# Fitting a nanobody to a helical surface of a Paenibacillus DUF4180 protein

This site on the DUF4180 domain-containing protein from Paenibacillus posed a mixed chemical problem. Its helices displayed aromatic and aliphatic side chains among glutamates, lysines and an arginine, so a binder had to cover nonpolar surface while leaving the charges either paired or solvated. The structures and binding outcomes here were computed, not measured, and these predictions may be mistaken.

Target sequence: MKENTKLNTQTVKNLIWNEMNGFYEVESTKQQTLEFEKHLDSIPVQDYALVIDATKLKTFKPEILPILEYAYGFYRRFKIVIIIEPEFVSAGIQLKRIAKKVPDCNVQFMKTEEEAKILLRQEGWNV

Starting nanobody (VHH): EVQLVESGGGVVQPGGSLRLSCVASRITFGIFKIAWYRQTPGNQRDWLATIRMFRPPEYADSVKGRFTVSRDNAKNTVYLQMNSLRPEDTALYYCRDLFLDYWGQGTLVTVSS

Here is the predicted structure of the unmutated complex.
């Protein structure tokens, strides 16, 4: 997401923690997505966990959906992918609908940040 | 259950042209990132070209200027247009979905007089 993709102030090895909040413009969402995908070419993604904090995500334009679906395609490169569910039910439904399109989708949805951290600790991340 | 099917292969003289098709079926996920490869007996598959949504196509140096990829989203089809064919282009040609890591079965191209 363009606006709040910054990880917390503490570096955690092989972990990317992006925040997804507010409404996104179509062109900026596309550019951020492509930049993120390009960044993955420079790291050993198969050893990485990805967390998308979508708790503040609201509804978005239909034109955003193909961009999100595209992103789910390259999310398959990660060892673990967690989306922390939006408070807005309609946004959460859309994210889960996209996940159903992806064969053998590796995205796991969690209700809270703490649930995400529990799973990551079980898998060996120092969070 | 994505299935990729290549077609359009055949026998052609040097300097000729062929257009290959890669049709995706049973797809609920979009066709976002598709690559073409070719293989001769006893060798690894060589990458030729990649077409993806939102970016220009990319080509291997060996085919740049002679081969063109394109897509028809309404038909769930990606094409490989091959021009100025040479005997060394003789190979089994495959398409691959790079997000889902699915391969087609291949279509044979033979370039000979």
């Amino acid at each position: 997401m363009k606006e709040n993709t910054k990880l917390n102030t503490q570096t955690v090895k092989n972990l990317i923690w992006n925040e997804m909040n507010g409404f996104y413009e179509v062109e900026s969402t596309k550019q951020q997505t492509l930049e993120f995908e390009k960044h993955l070419d420079s790291i050993p993604v198969q050893d990485y966990a990805l967390v998308i904090d979508a708790t503040k995500l609201k509804t978005f334009k239909p034109e955003i959906l193909p961009i999100l679906e595209y992103a789910y395609g390259f999310y398959r490169r990660f060892k673990i992918v967690i989306i922390i569910e939006p408070e807005f039910v309609s946004a959460g439904i859309q994210l889960k609908r996209i996940a159903k399109k992806v064969p053998d989708c590796n995205v796991q949805f969690m209700k809270t940040e703490e649930e995400a951290k529990i799973l990551l600790r079980q898998e060996g991340w120092n969070v | 259950e994505v299935q990729l099917v290549e077609s359009g292969g055949g026998v052609v003289q040097p300097g000729g042209s062929l257009r290959l098709s890669c049709v995706a079926s049973r797809i609920t996920f979009g066709i976002f990132k598709i690559a073409w490869y070719r293989q001769t007996p006893g060798n690894q598959r060589d990458w030729l070209a990649t077409i993806r949504m939102f970016r220009p196509p990319e080509y291997a140096d060996s085919v740049k200027g002679r081969f063109t990829v394109s897509r028809d989203n309404a038909k769930n089809t990606v094409y490989l247009q091959m021009n100025s064919l040479r005997p060394e282009d003789t190979a089994l040609y495959y398409c691959r979905d790079l997000f889902l890591d699915y391969w087609g079965q291949g279509t044979l191209v033979t370039v000979s007089s």

Residues are numbered sequentially along each chain, not by an antibody scheme. Each variant was made from, and compared with, the parent sequence, meaning the best design up to that point.

## 1. F29L and G30S

This CDR1 pair was strongly disfavored by the calculation. Binder Phe29 had rested against target Glu69, Gly73, Val102 and Pro103, with a main-chain hydrogen bond to Lys101, while the backbone of binder Gly30 bonded to target Glu69. The variant could not be placed reliably. Leucine may have covered too little surface, or serine may have restricted a loop that needed glycine's flexibility.

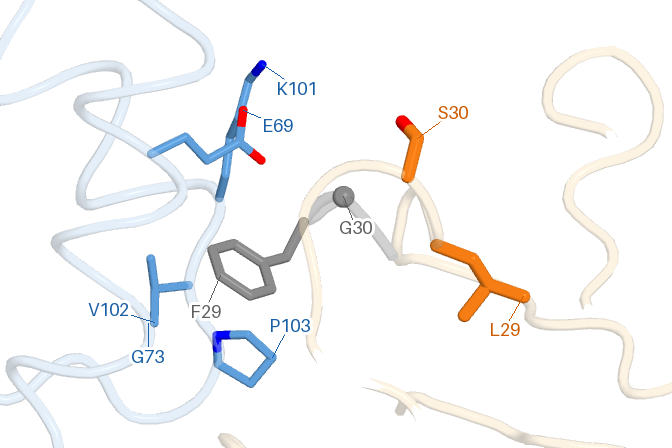
F29L and G30S overlaid on the parent pose, with old side chains gray, new ones orange, and target Glu69, Gly73, Lys101, Val102 and Pro103 blue. Throughout, dashed lines are the polar contacts of just the one model drawn; a bond that most other predictions lack is treated as absent in the text.

## 2. K33L and F99W

The predicted effect was strongly negative. In CDR1, Lys33 had formed a salt bridge with target Glu37. In CDR3, Phe99 had lain against target Tyr70, Gly73 and Phe74, its backbone bonded to Arg76. No dependable binding mode remained, plausibly because leucine cannot pair with a carboxylate and tryptophan needs more room.

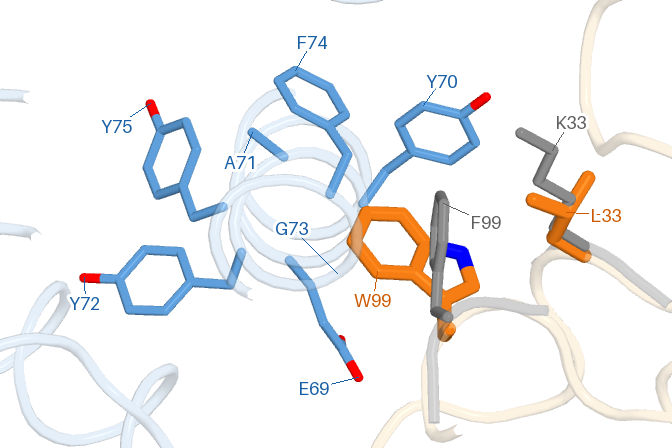
K33L and F99W superimposed on the parent pose beside target residues Glu69 through Tyr75.

## 3. F32V and R55I

This variant scored far below the parent sequence. Phe32 in CDR1 had contacted target Glu69 and Tyr70, and Arg55 in CDR2 had touched target Leu34 and hydrogen-bonded to its backbone. The short, branched replacements removed both an aromatic face and a hydrogen-bond donor, and either loss could explain why the modelled complex became uncertain.

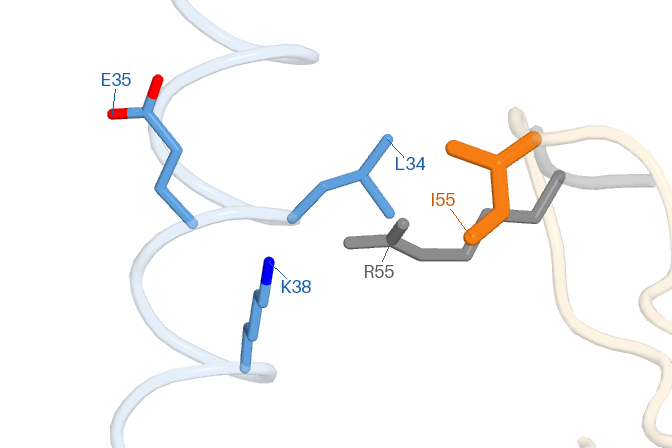
R55I with target Leu34, Glu35 and Lys38.

## 4. F54V and F99A

Together these substitutions were predicted to be severely damaging. Phe54 in CDR2 had spanned target Lys30, Leu34, Ile67 and Tyr70, while binder Phe99 also met Tyr70. Shrinking both probably left too much nonpolar surface uncovered, although there was no trustworthy structure to inspect.

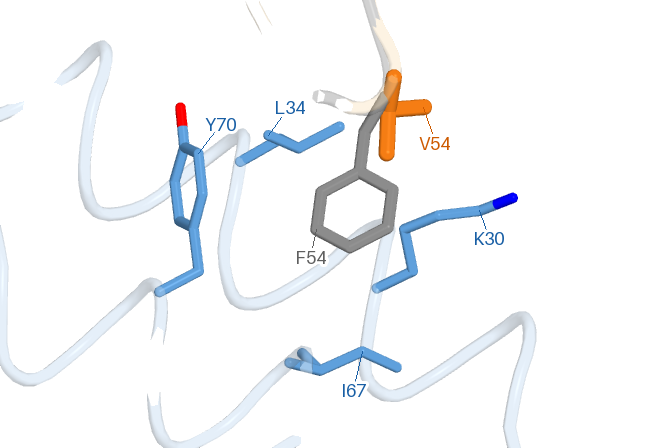
F54V laid onto the parent pose among target Lys30, Leu34, Ile67 and Tyr70.

## 5. R52F and F99Y

The calculation heavily disfavored this pair. Arg52 in CDR2 had only grazed target Glu37 and Tyr70, whereas binder Phe99 had occupied a largely nonpolar patch. A hydroxyl is costly to bury without a partner, which may have penalized tyrosine. With the variant's placement unresolved, the new ring at 52 was also a possible cause.

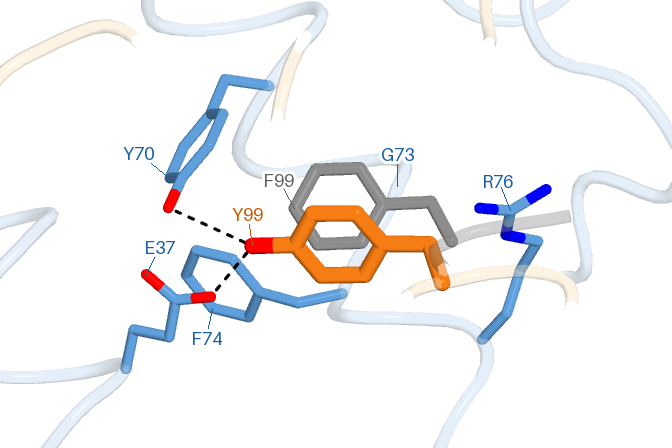
F99Y with target Glu37, Tyr70, Gly73, Phe74 and Arg76.

## 6. T28E and F99E

The two glutamates had a large negative predicted effect. Thr28 in CDR1 had leaned on target Lys101 and hydrogen-bonded to its backbone. Although target Lys101 and Arg76 offered positive charges nearby, no convincing complex emerged. One likely cost was stripping water from a carboxylate where binder Phe99 had met aromatic rings.

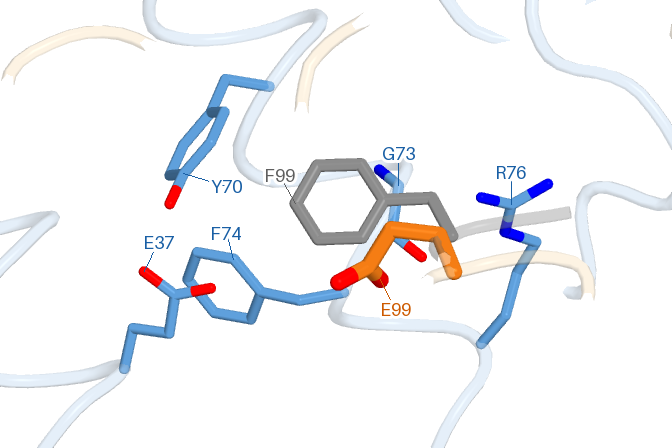
F99E with target Glu37, Tyr70, Gly73, Phe74 and Arg76.

## 7. T28Y and L100D

This combination scored below the parent sequence by a large margin. Leu100 in CDR3 had packed against target Arg76 and Pro103. Aspartate offers little nonpolar surface for that role, and tyrosine may have been too long to reproduce binder Thr28's bond to target Lys101. The model was too uncertain to separate these explanations.

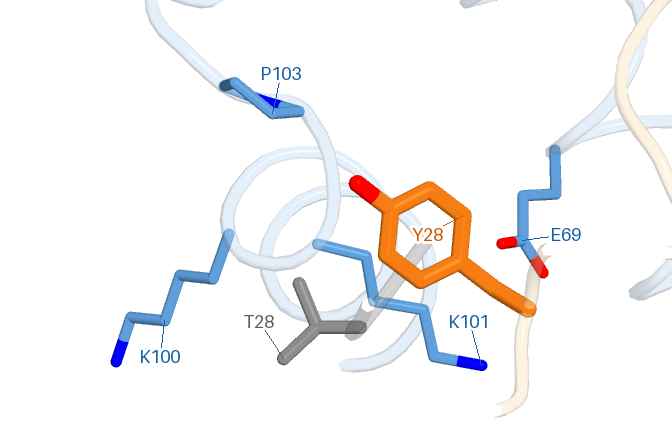
T28Y overlaid on the parent pose near target Glu69, Lys100, Lys101 and Pro103.

## 8. F29Y and Y102R

These changes were predicted to be highly damaging. Binder Tyr102 in CDR3 had only brushed target Pro103, while binder Phe29 had been closely engaged. No reliable arrangement was found. The added hydroxyl might have crowded the site near target Gly73, or the arginine might have been repelled by nearby positive charges.

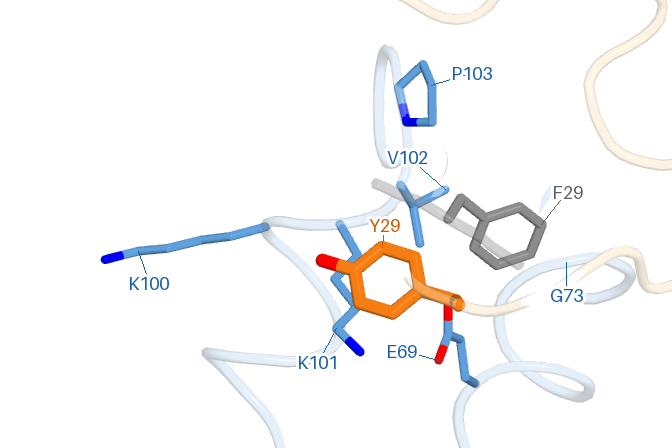
F29Y placed on the parent pose with target Glu69, Gly73 and Lys100 through Pro103.

## 9. F54I

This single substitution was strongly disfavored by the calculation. Binder Phe54's contacts with target Lys30, Leu34, Ile67 and Tyr70 gave way to an ill-defined interface. Because isoleucine is also hydrophobic, the result suggested that the reach and flat shape of the ring mattered.

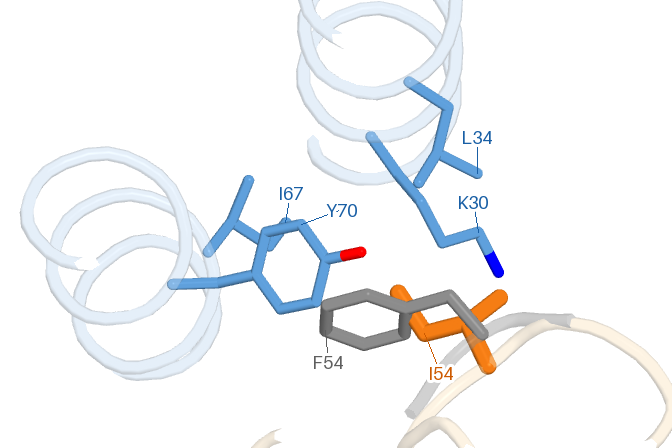
F54I superimposed on the parent pose with target Lys30, Leu34, Ile67 and Tyr70.

## 10. F99W

On its own, F99W scored far below the parent sequence, which was still the starting design. The larger indole probably did not fit where phenylalanine had met target Tyr70, Gly73 and Phe74, and the binder had no secure placement. This substitution could therefore have accounted for variant 2, leaving the cost of K33L unknown.

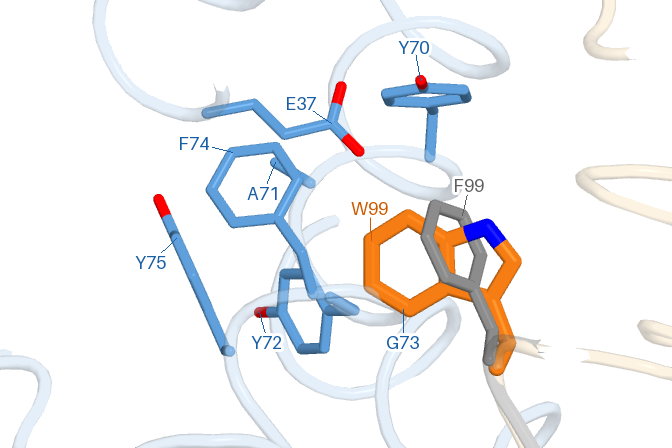
F99W laid onto the parent pose beside target Glu37 and Tyr70 through Tyr75.

## 11. R52H

The predicted effect was positive, and this variant became the parent sequence. Binder Arg52 had made only marginal contact with target Glu37 and Tyr70, and His52 made no persistent contact at all. However, binder Arg55 gained a salt bridge to target Glu37. Removing one arginine may have let its neighbor reach that carboxylate, an indirect benefit.

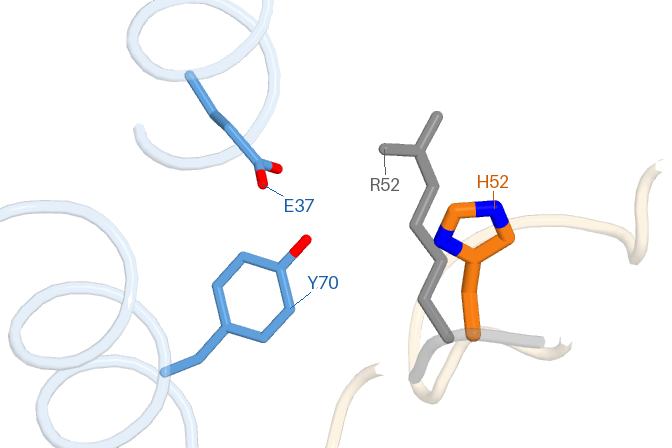
R52H with target Glu37 and Tyr70.

## 12. I31L and L100Y

This pair was favored by the calculation, and both substitutions were carried forward. Binder Tyr100 kept leucine's contacts with target Arg76 and Pro103 and added Val102, while position 31 in CDR1 had no lasting target contact before or after. Elsewhere, binder Phe54 gained target Pro66, but binder Phe29 lost target Glu69, Gly73 and its main-chain bond to Lys101.

Wider coverage by the tyrosine ring was a plausible source of the gain, though binder Leu31 could have contributed by reshaping CDR1.

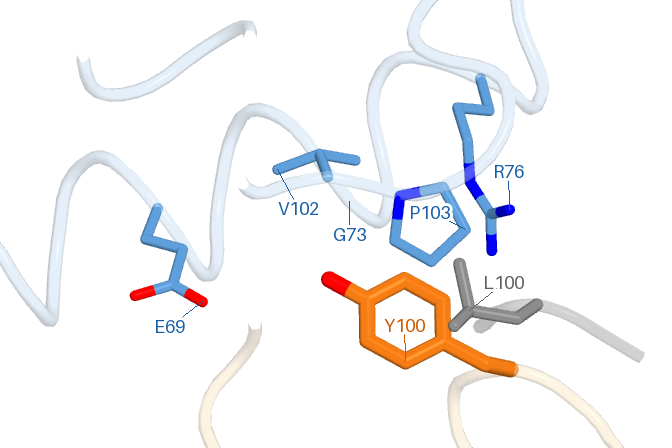
L100Y with target Glu69, Gly73, Arg76, Val102 and Pro103.

## 13. G30K and F54Y

The predicted effect was sharply negative. Binder Gly30 had bonded through its backbone to target Glu69, and binder Phe54 had sat among target Lys30, Leu34, Pro66, Ile67 and Tyr70. The variant lacked a credible bound structure. Lysine may have strained the loop, or the hydroxyl may have been unwelcome in those mostly nonpolar surroundings.

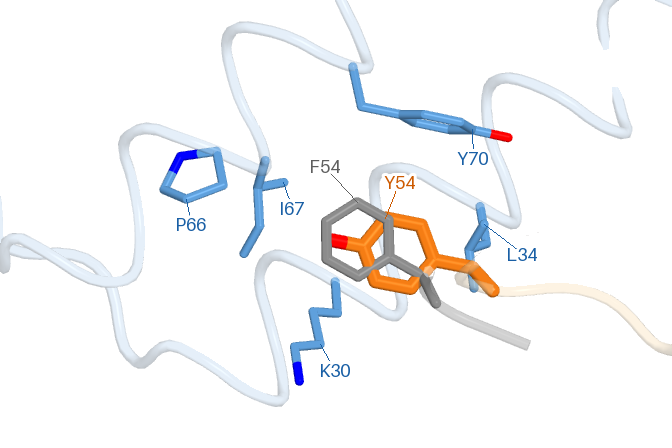
F54Y with target Lys30, Leu34, Pro66, Ile67 and Tyr70.

## 14. F99L and Y100F

This variant scored below the parent sequence and was not kept. Binder Phe99 had by then been contacting target Tyr70 and Gly73. Leu99 met Tyr70 and Phe74 instead and retained the backbone bond to Arg76. Binder Phe100 preserved tyrosine's partners and added target Gly73.

Farther away, binder Val2 gained target Pro103, and binder Phe29 gained target Glu69 and Val102. Against that, binder Thr28 lost its packing and hydrogen bond with target Lys101, and binder Phe54 lost target Pro66. Those losses may have outweighed the gains.

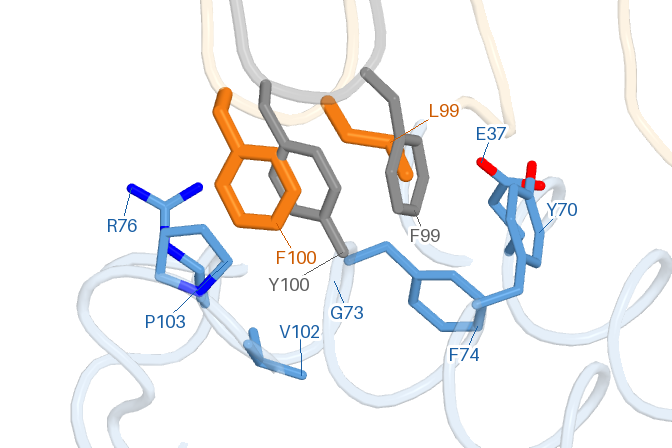
F99L and Y100F with target Tyr70, Gly73, Phe74, Arg76, Val102 and Pro103.

## 15. R55Q and F99L

This pair was predicted to be advantageous and gave the new parent sequence. Binder Gln55 stayed against target Leu34 but gave up arginine's salt bridge to Glu37 and hydrogen bond to Tyr70. Binder Leu99 contacted target Phe74 as well as Tyr70 and Gly73, without the backbone bond to Arg76. Binder Phe32 also gained target Pro66, and binder Tyr100 gained target Gly73.

Better nonpolar packing may have compensated for the lost polar bonds. Since F99L also appeared in variant 14, the different outcomes pointed to the accompanying substitutions, and leucine's own contribution remained unresolved.

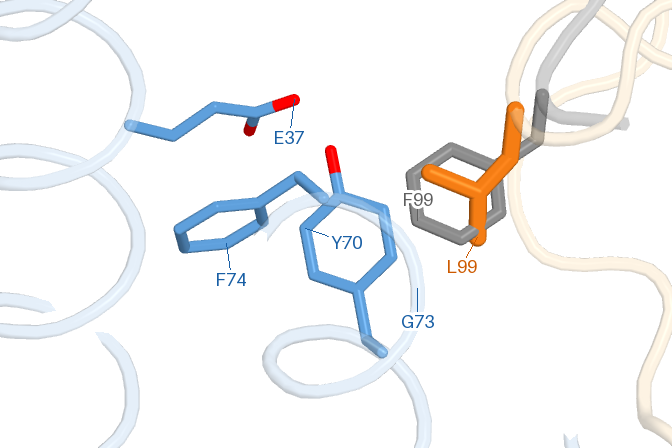
F99L with target Glu37, Tyr70, Gly73 and Phe74.

## 16. L99M and Y100W

The calculation strongly disfavored this pair, so the parent sequence stood. Binder Leu99 and Tyr100 had together covered target Tyr70, Gly73, Phe74, Arg76, Val102 and Pro103. A longer, flexible methionine beside a bulky tryptophan may have overfilled that space, but the variant's contacts could not be assigned with confidence.

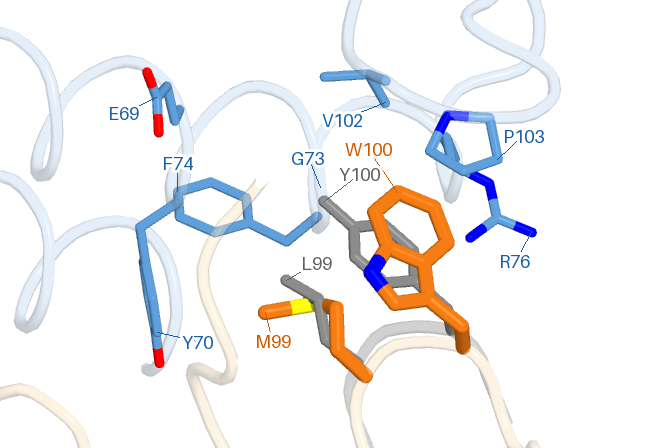
L99M and Y100W with target Tyr70, Gly73, Phe74, Arg76, Val102 and Pro103.

## The resulting design and what the target preferred

The best design was variant 15, which carried I31L, R52H, R55Q, F99L and L100Y. It scored far above the starting nanobody, and its interface was predicted with confidence.

Final sequence: EVQLVESGGGVVQPGGSLRLSCVASRITFGLFKIAWYRQTPGNQRDWLATIHMFQPPEYADSVKGRFTVSRDNAKNTVYLQMNSLRPEDTALYYCRDLLYDYWGQGTLVTVSS

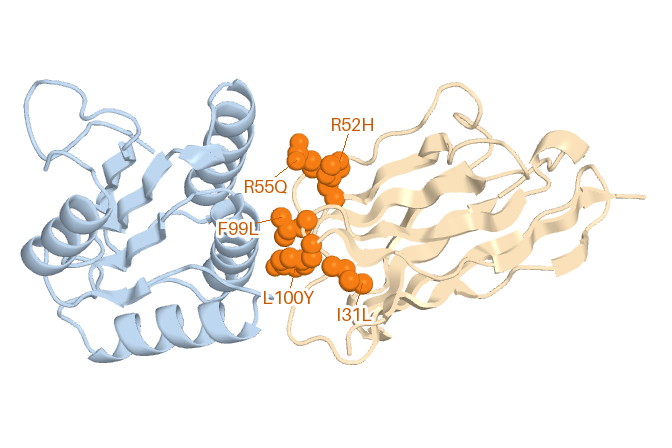
The final complex, with the target pale blue, the binder pale orange and side chains that differ from the start as orange spheres.

The predictions favored closely fitted nonpolar packing around target Tyr70, supplied by binder Phe32, Phe54 and Leu99. Single substitutions gave the clearest evidence: position 54 preferred phenylalanine to isoleucine, and position 99 preferred phenylalanine to tryptophan. Leucine also served at 99 alongside Gln55. Tyrosine at 100, introduced with Leu31, extended coverage toward target Val102, and histidine was preferred to arginine at 52 despite making no steady contact.

Around this core, the best model kept binder Thr28 bonded to the backbone of target Lys101, Phe29 against target Pro103, Gly30 bonded to target Glu69, and Lys33 paired with target Glu37. A second salt bridge, from position 55, appeared dispensable.

Beyond Ile54 and Trp99, the predictions argued against adding hydroxyls at binder positions 29, 54 or 99, placing acids at 99 or 100, enlarging 100 to tryptophan, replacing Gly30, and cutting the core rings down to valine or alanine. These cautions were less certain, because each came from paired substitutions.